Shaping a nanobody against a Pseudomonadota replication protein

The target is a replication protein from Pseudomonadota, possibly a single domain of it: MRDYAKVSPRFWLGETGRELRKAGAEAQVVAFYLMTSPHANMLGLYYLPVLYLAHETGLGLEGASKGLKRAVEAGFCSYDHDAEMVWVHEMAAWQVGETLKPGDNRCAGVRNEYASLPENAFLSAFYDRYKTDFHLDVEAE

The starting binder is a nanobody, numbered sequentially along its chain: QVQLQESGGGLVQPGGSLRLSCAASGTIVSINAMGWYRQAPGKERELVASIEATGLKFYAESVEGRFTISRDNVKNTLYLQMNSLKPEDTAMYYCRDQVRKSWGQGTQVTVSS

Predicted complex (target, then binder):
Amino acid sequence: MRDYAKVSPRFWLGETGRELRKAGAEAQVVAFYLMTSPHANMLGLYYLPVLYLAHETGLGLEGASKGLKRAVEAGFCSYDHDAEMVWVHEMAAWQVGETLKPGDNRCAGVRNEYASLPENAFLSAFYDRYKTDFHLDVEAE
Amino acid sequence: QVQLQESGGGLVQPGGSLRLSCAASGTIVSINAMGWYRQAPGKERELVASIEATGLKFYAESVEGRFTISRDNVKNTLYLQMNSLKPEDTAMYYCRDQVRKSWGQGTQVTVSS
Repeated sequence: MRDYAKVSPRFWLGETGRELRKAGAEAQVVAFYLMTSPHANMLGLYYLPVLYLAHETGLGLEGASKGLKRAVEAGFCSYDHDAEMVWVHEMAAWQVGETLKPGDNRCAGVRNEYASLPENAFLSAFYDRYKTDFHLDVEAE
Repeated sequence: QVQLQESGGGLVQPGGSLRLSCAASGTIVSINAMGWYRQAPGKERELVASIEATGLKFYAESVEGRFTISRDNVKNTLYLQMNSLKPEDTAMYYCRDQVRKSWGQGTQVTVSS
């Protein structure tokens, strides 16, 4: 479990932050929980049953489900109900970096974390988004 | 990493229809979570419709029942079918890749008699 998570003040000023503000307090609470969750990893693609979200935010199941739906609609995250996986789209960039040099030691860490993920609907989309930035395809040797 | 190009805008009479397209190119295998936004003069850009990775769709209340979002992952193209257009739908329409937070340059829709 991480000791803390990075959250940019610019989150509130961006387009996603504006849409979450329009979506209501539950969406904002869910978004902040997802960025700071004790279940999160450096990728922002992690196992999170809605019941965990409901309990740990205090929103209850109805409030958490509503907030999550609204966060998805605003483009902050995606949620795979079958696998119970959440993907916070930009979290890997926030936690690891926007772009890594090919020889950066962190590239192996990212590849190892990605390879350890359970089957879910977002694996290919994550790979496509971050392949170049994190050199996900360079591990051939 | 992704370039987005909107097309299909134009001048149309109230009650008419338009179909917007957003072609994605660059270092991308397939489009995923996407949205359509619009901005009228003097107003903030607002979300009109979105489609998330699993195909779930959202519509702003002002357009629900009149607009339909869809995507074609083979052609890497996002669509917005706009029916029963009203003067208040007049705006610059933008496509957004929700995963990469990338914007297109926009296509103008003008609804006027």

Nothing here has been assayed; every structure and every effect on binding is a model's prediction.

What's the verdict on S50N with F58M? Unfavourable, with far weaker predicted binding. In CDR2, the binder's Ser50 hydrogen-bonds to the backbone of target Glu73, and Phe58 rests against that same residue. The candidate has no reliable pose, so either change could be responsible. The starting design remains the parent, the best so far.

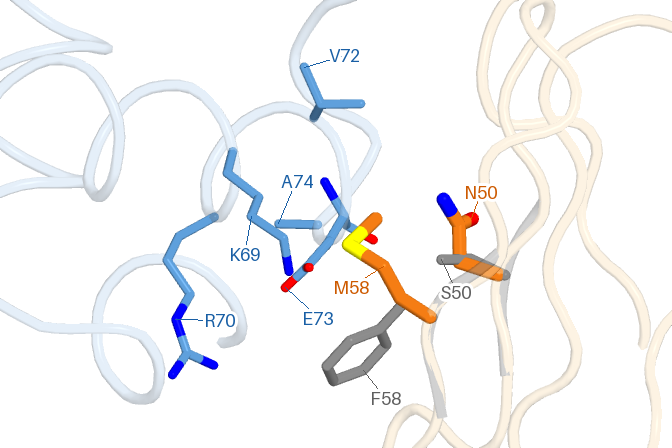
S50N and F58M overlaid on the parent's pose near target Val72 and Glu73, with old side chains gray, new ones orange and target residues blue. Dashes in these pictures mark polar contacts in a single prediction; the text follows the consensus of the predictions, so the two can differ.

Would N32H, S50G, A53R and F58V make the binder better? Probably not; it looks far worse. Besides altering the Glu73 contacts, this candidate puts larger side chains where binder Asn32 meets target Ala125 and binder Ala53 meets target Phe122. Crowding or lost contact could explain it, but no dependable pose shows which.

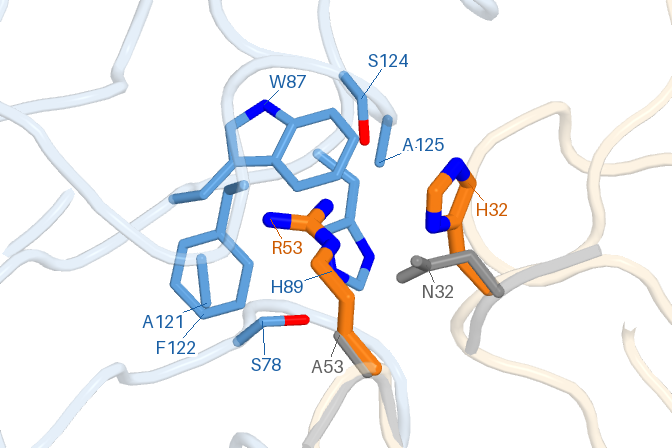
A53R and N32H overlaid on the parent's pose near target Phe122 and Ala125.

Would V99L disrupt binding to the target? Yes, severely, the model predicts. Val99, in the binder's CDR3, nestles against target Trp87, His89 and Arg129. Leucine is also hydrophobic, yet the pose becomes uncertain, suggesting that shape matters here.

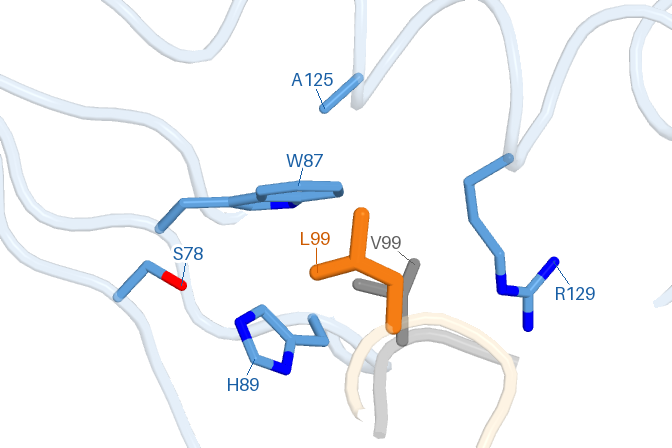
V99L beside target Trp87, His89 and Arg129.

How do E52T and R100W fare? Unfavourably, with much weaker modelled binding. Binder Glu52 lies against target Val72, while binder Arg100 forms a salt bridge with target Asp128, hydrogen-bonds to its backbone and leans on Arg129. Tryptophan cannot supply that charge, though with paired changes and no trustworthy pose, the cause stays open.

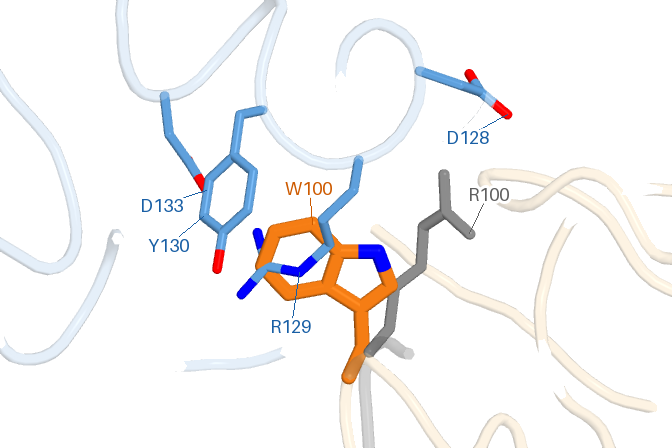
R100W overlaid on the parent's pose near target Asp128 and Arg129.

Would I28L, S30G, N32E and R96K improve the binder? Probably not; it looks far worse and finds no settled pose. Binder Ile28 and Ser30 only graze target Asp128, as binder Arg96 does target Glu15 and Thr16. Replacing Asn32 with glutamate brings a negative charge near the acidic Asp128, one possible cause among several.

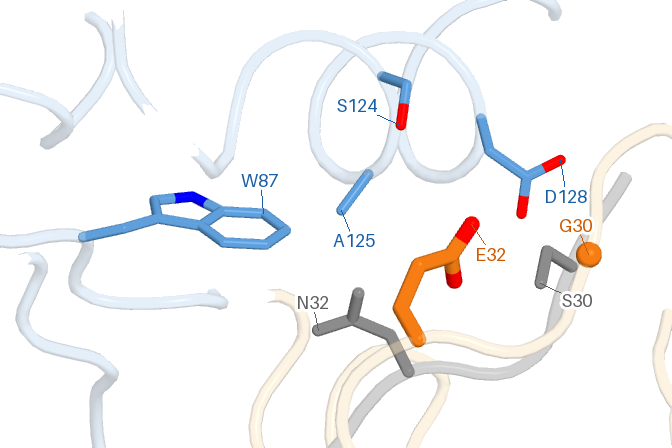
N32E and S30G near target Ala125 and Asp128.

Would I28R, N32W, A33Y and R100K disrupt binding? Yes, the predicted loss is large. CDR1 gains considerable bulk, including at Ala33, which just brushes target Ser78 and His89. Lysine keeps Arg100's charge but not its broad hydrogen-bonding group. The placement is too uncertain to separate these effects.

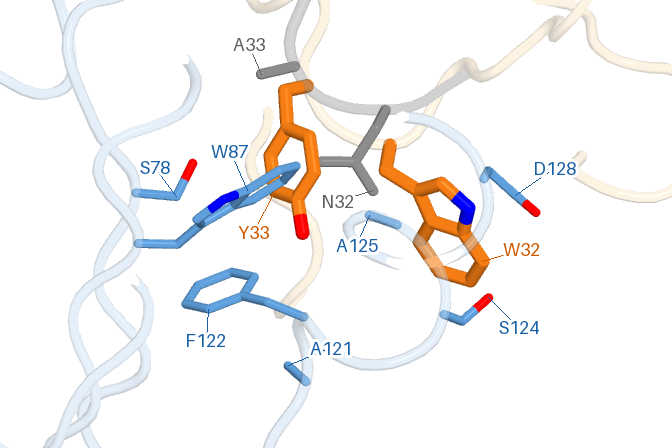
A33Y and N32W near target Ser78, Trp87 and Ala125.

What's the verdict on V99A? Unfavourable, with far weaker predicted binding and no credible pose. Alanine probably leaves the space by target Trp87, His89 and Arg129 underfilled. With leucine also faring badly, valine's size appears well matched.

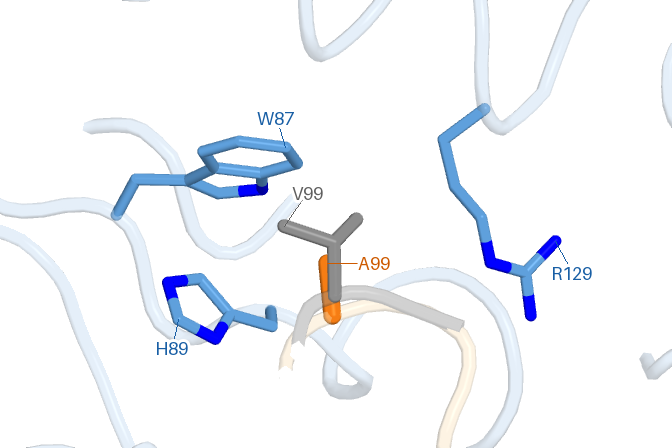
V99A overlaid on the parent's pose beside target Trp87, His89 and Arg129.

Would I28P and S30D make the binder better? Probably, yes, and by a lot. Binder Pro28 presses against target Asp128, where isoleucine only skimmed it, while Asp30 makes no lasting contact. Binder Val29 lets go of Asp128, Ile31 settles onto target Ser124 and Ala125, and Glu52 gains a hydrogen bond to target Ser78. CDR1 seems to reseat, though neither change can claim the credit alone. This candidate becomes the parent.

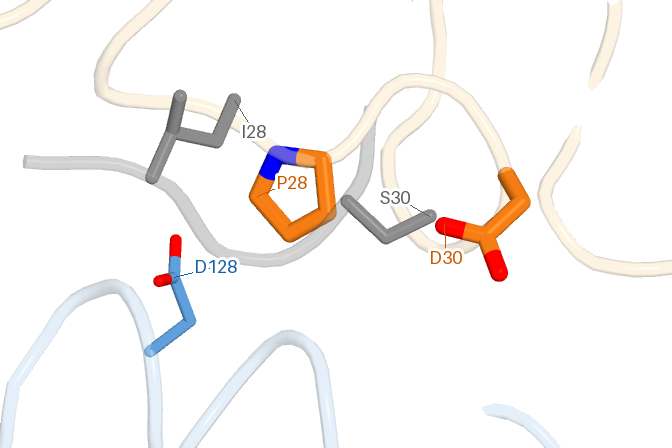
I28P and S30D near target Asp128, with the old binder overlaid on the new pose.

Would V99N disrupt binding? Yes, it is expected to weaken greatly, and the pose becomes unreliable. Asparagine is close to valine in size, but its polar amide probably suits the faces of target Trp87 and His89 poorly.

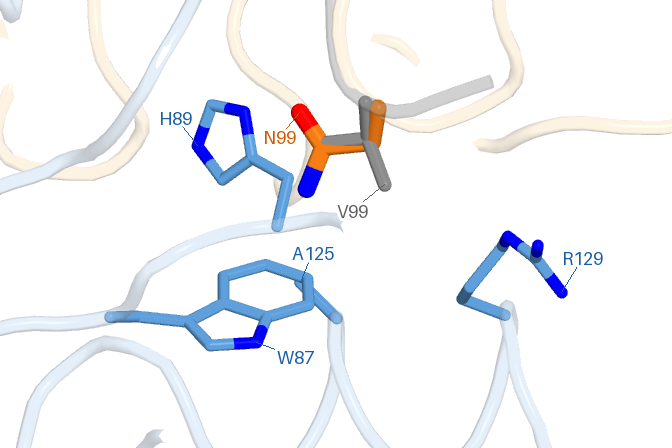
V99N overlaid on the parent's pose beside target Trp87, His89 and Arg129.

What about R100G? Unfavourable, with much weaker predicted binding and no clear placement. Glycine removes the side chain that pairs with target Asp128 and lies along Arg129, and it may also loosen CDR3. This time the loss belongs to position 100 alone.

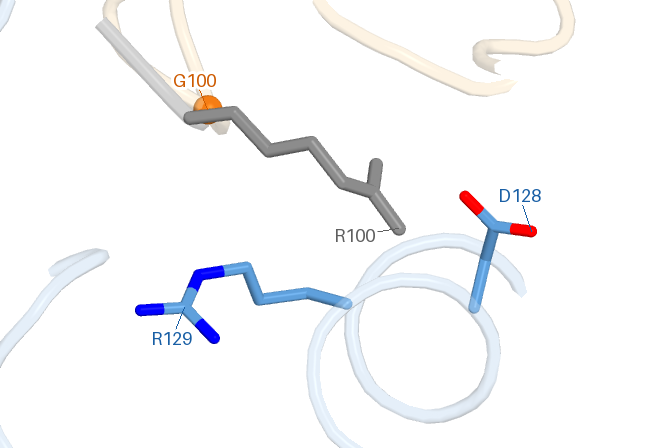
R100G next to target Asp128 and Arg129.

Would I31T make the binder better? Probably not; it looks worse. Binder Ile31 covers target Ser124 and Ala125, whereas threonine reaches only Ser124. The smaller, more polar side chain seems to give up useful hydrophobic contact.

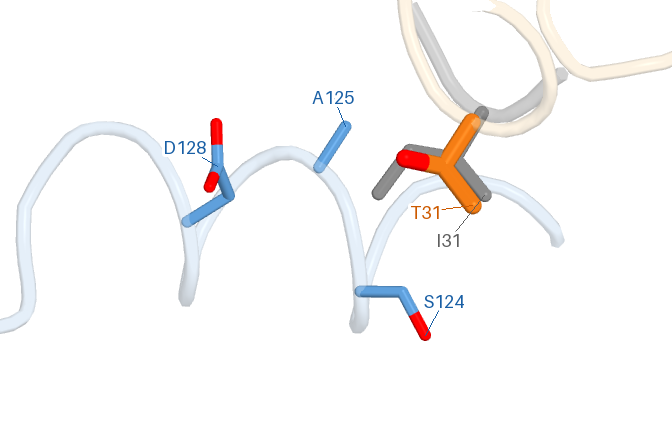
I31T near target Ser124 and Ala125.

Would P28T, I31L, A33P and Q98K disrupt binding? Yes, sharply, in the model. Binder Thr28 drifts off target Asp128, Leu31 misses target Ala125, and Pro33 stays peripheral. Lys98 trades glutamine's contact with target Gly75 for hydrogen bonds to the backbone of Val72 and Glu73. Binder Thr54 gains contact with target Asp80, but framework Arg45 and Trp103 lose hydrogen bonds to target Lys22 and Glu15. Losing Ala125 echoes I31T, though it is only one suspect.

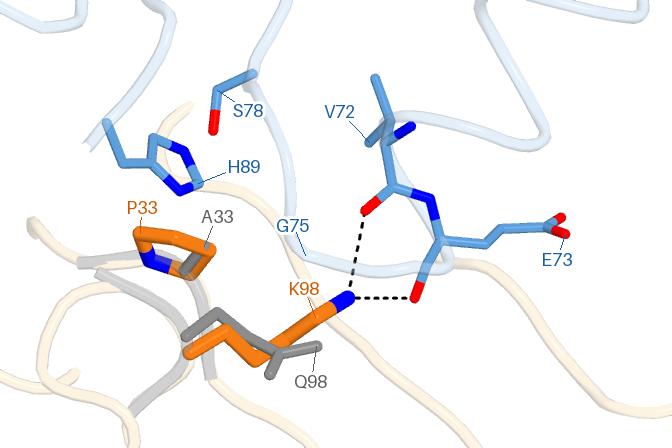
Q98K and A33P near target Val72, Glu73, Ser78 and His89.

What's the verdict on N32Y? Favourable: predicted binding improves. In the parent, Asn32 hardly reaches target Ala125 and Asp128. Tyrosine lies across both and Arg129, hydrogen-bonding to Asp128 and the Arg129 backbone. Binder Thr54 also meets target Asp80. A broad ring with a polar tip evidently suits this helix, enough to outweigh binder Arg100 losing its salt bridge and hydrogen bond to Asp128. This is the new parent.

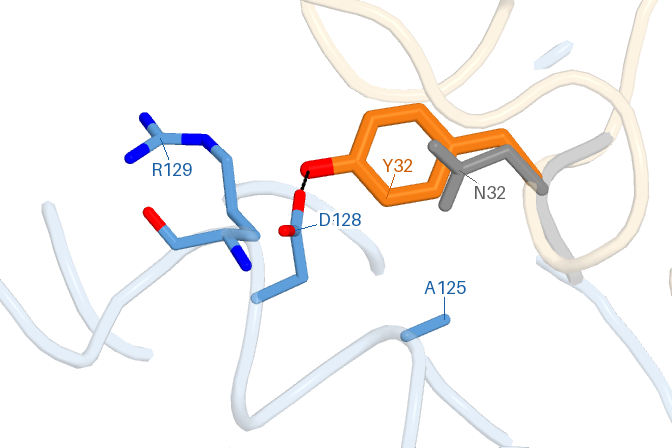
N32Y beside target Ala125, Asp128 and Arg129.

Would T54N and K101Q improve the binder? Probably not; it looks worse. Binder Thr54 sits against target Asp80 and Phe122, while asparagine meets Ala121 instead. Binder Lys101 hydrogen-bonds to the target's Gly75 backbone and touches Glu90; glutamine swaps these for a hydrogen bond to Thr16. Either the lost packing or the lost charge could matter.

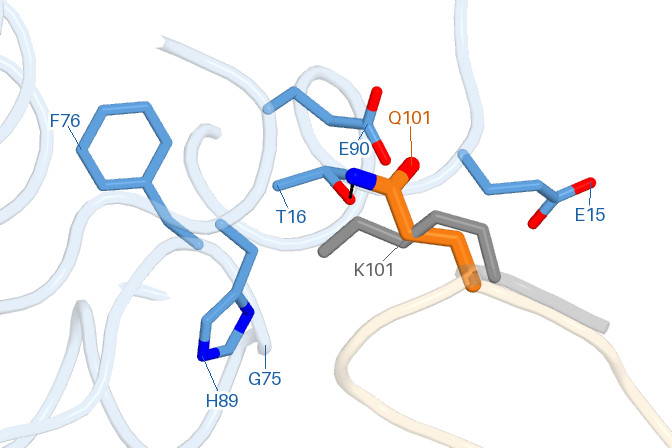
K101Q near target Thr16, Gly75 and Glu90.

Would Q98K on its own disrupt binding? Yes, predicted binding weakens. Binder Gln98 touches target Gly75, and its backbone hydrogen-bonds to His89. Lysine bonds to the Val72 and Glu73 backbone instead. Binder Arg100 regains its bonds to target Asp128, but binder Tyr32, Glu52 and Lys101 lose packing against target Arg129, Ser78 and Glu90, respectively. In this parent, the trade apparently costs more than it returns.

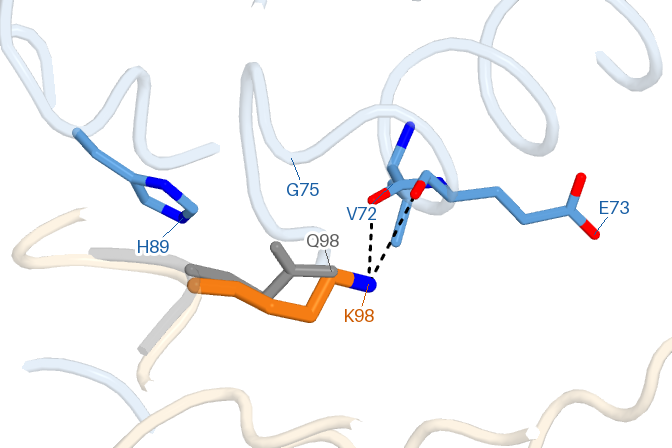
Q98K near target Val72, Glu73, Gly75 and His89.

How do P28T, A33P, A53P and Q98K fare together? Favourably: predicted binding improves. Binder Thr28 leaves target Asp128, Pro33 only brushes target Ser78 and His89, and Pro53 keeps alanine's contact with target Phe122. Lys98 again bonds to the target's Val72 and Glu73 backbone, and Arg100 recovers Asp128. Binder Tyr32 now keeps its Arg129 packing and adds a hydrogen bond to the target's Ala125 backbone. Binder Glu52 and Lys101 lose some packing, and Trp103 its hydrogen bond to target Glu15. The prolines may steady the loops, but no single change is shown to cause the gain. All four pass into the new parent.

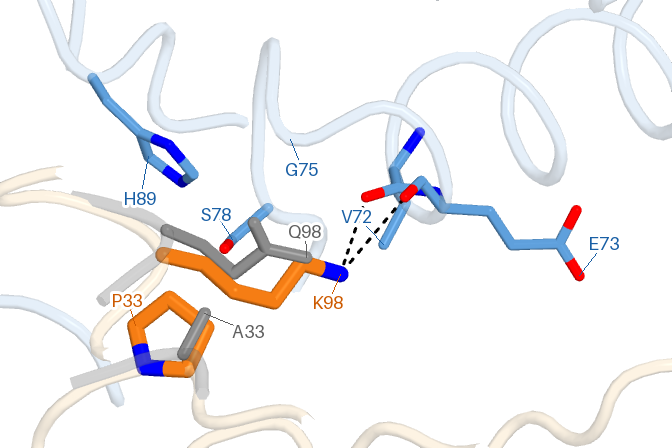
Q98K and A33P near target Val72, Glu73, Ser78 and His89.

Would P33K, E52D, P53T and F58N make the binder better? Probably not; it looks far worse. This candidate removes both new prolines, shortens the Glu52 that reaches target Val72 and Ser78, and takes away the Phe58 ring spanning target Lys69, Val72 and Glu73. With no convincing pose, the damage cannot be apportioned.

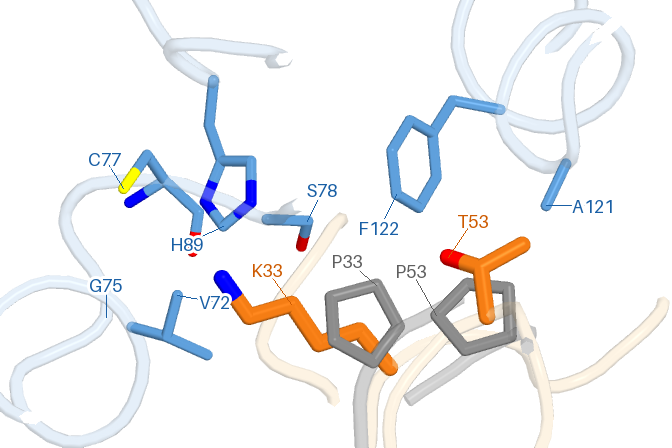
P53T and P33K overlaid on the parent's pose near target Ser78, His89 and Phe122.

The best design overall carries I28T, S30D, N32Y, A33P, A53P and Q98K, and is predicted to bind far better than the start: QVQLQESGGGLVQPGGSLRLSCAASGTTVDIYPMGWYRQAPGKERELVASIEPTGLKFYAESVEGRFTISRDNVKNTLYLQMNSLKPEDTAMYYCRDKVRKSWGQGTQVTVSS

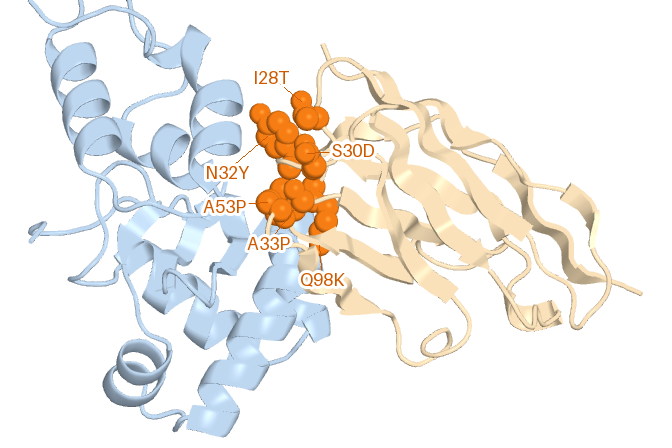
The final complex, with the target pale blue, the binder pale orange and side chains that differ from the start as orange spheres.

So what does this target want? The predictions favour valine at binder position 99, against target Trp87, His89 and Arg129; larger, smaller and polar replacements all score badly. Along the target helix from Ser124 to Arg129, they favour hydrophobic Ile31, the ring and hydroxyl of Tyr32, and the long, positive Arg100. Shrinking position 31 to threonine or stripping position 100 to glycine is best avoided.

Other preferences rest on grouped changes and are less certain. In CDR2, the predictions favour keeping Ser50, Glu52 and aromatic Phe58 toward target Val72 and Glu73, with compact Pro53 and Thr54 against target Phe122. Binder Lys101 holds the target's Thr16 and Gly75 backbone, while binder Arg96 and Glu44 pair with the opposite charges of target Glu15 and Lys22. Lysine at binder position 98 is favoured only in company: alone it lowers predicted binding, yet alongside Thr28, Pro33 and Pro53 it belongs to the best design.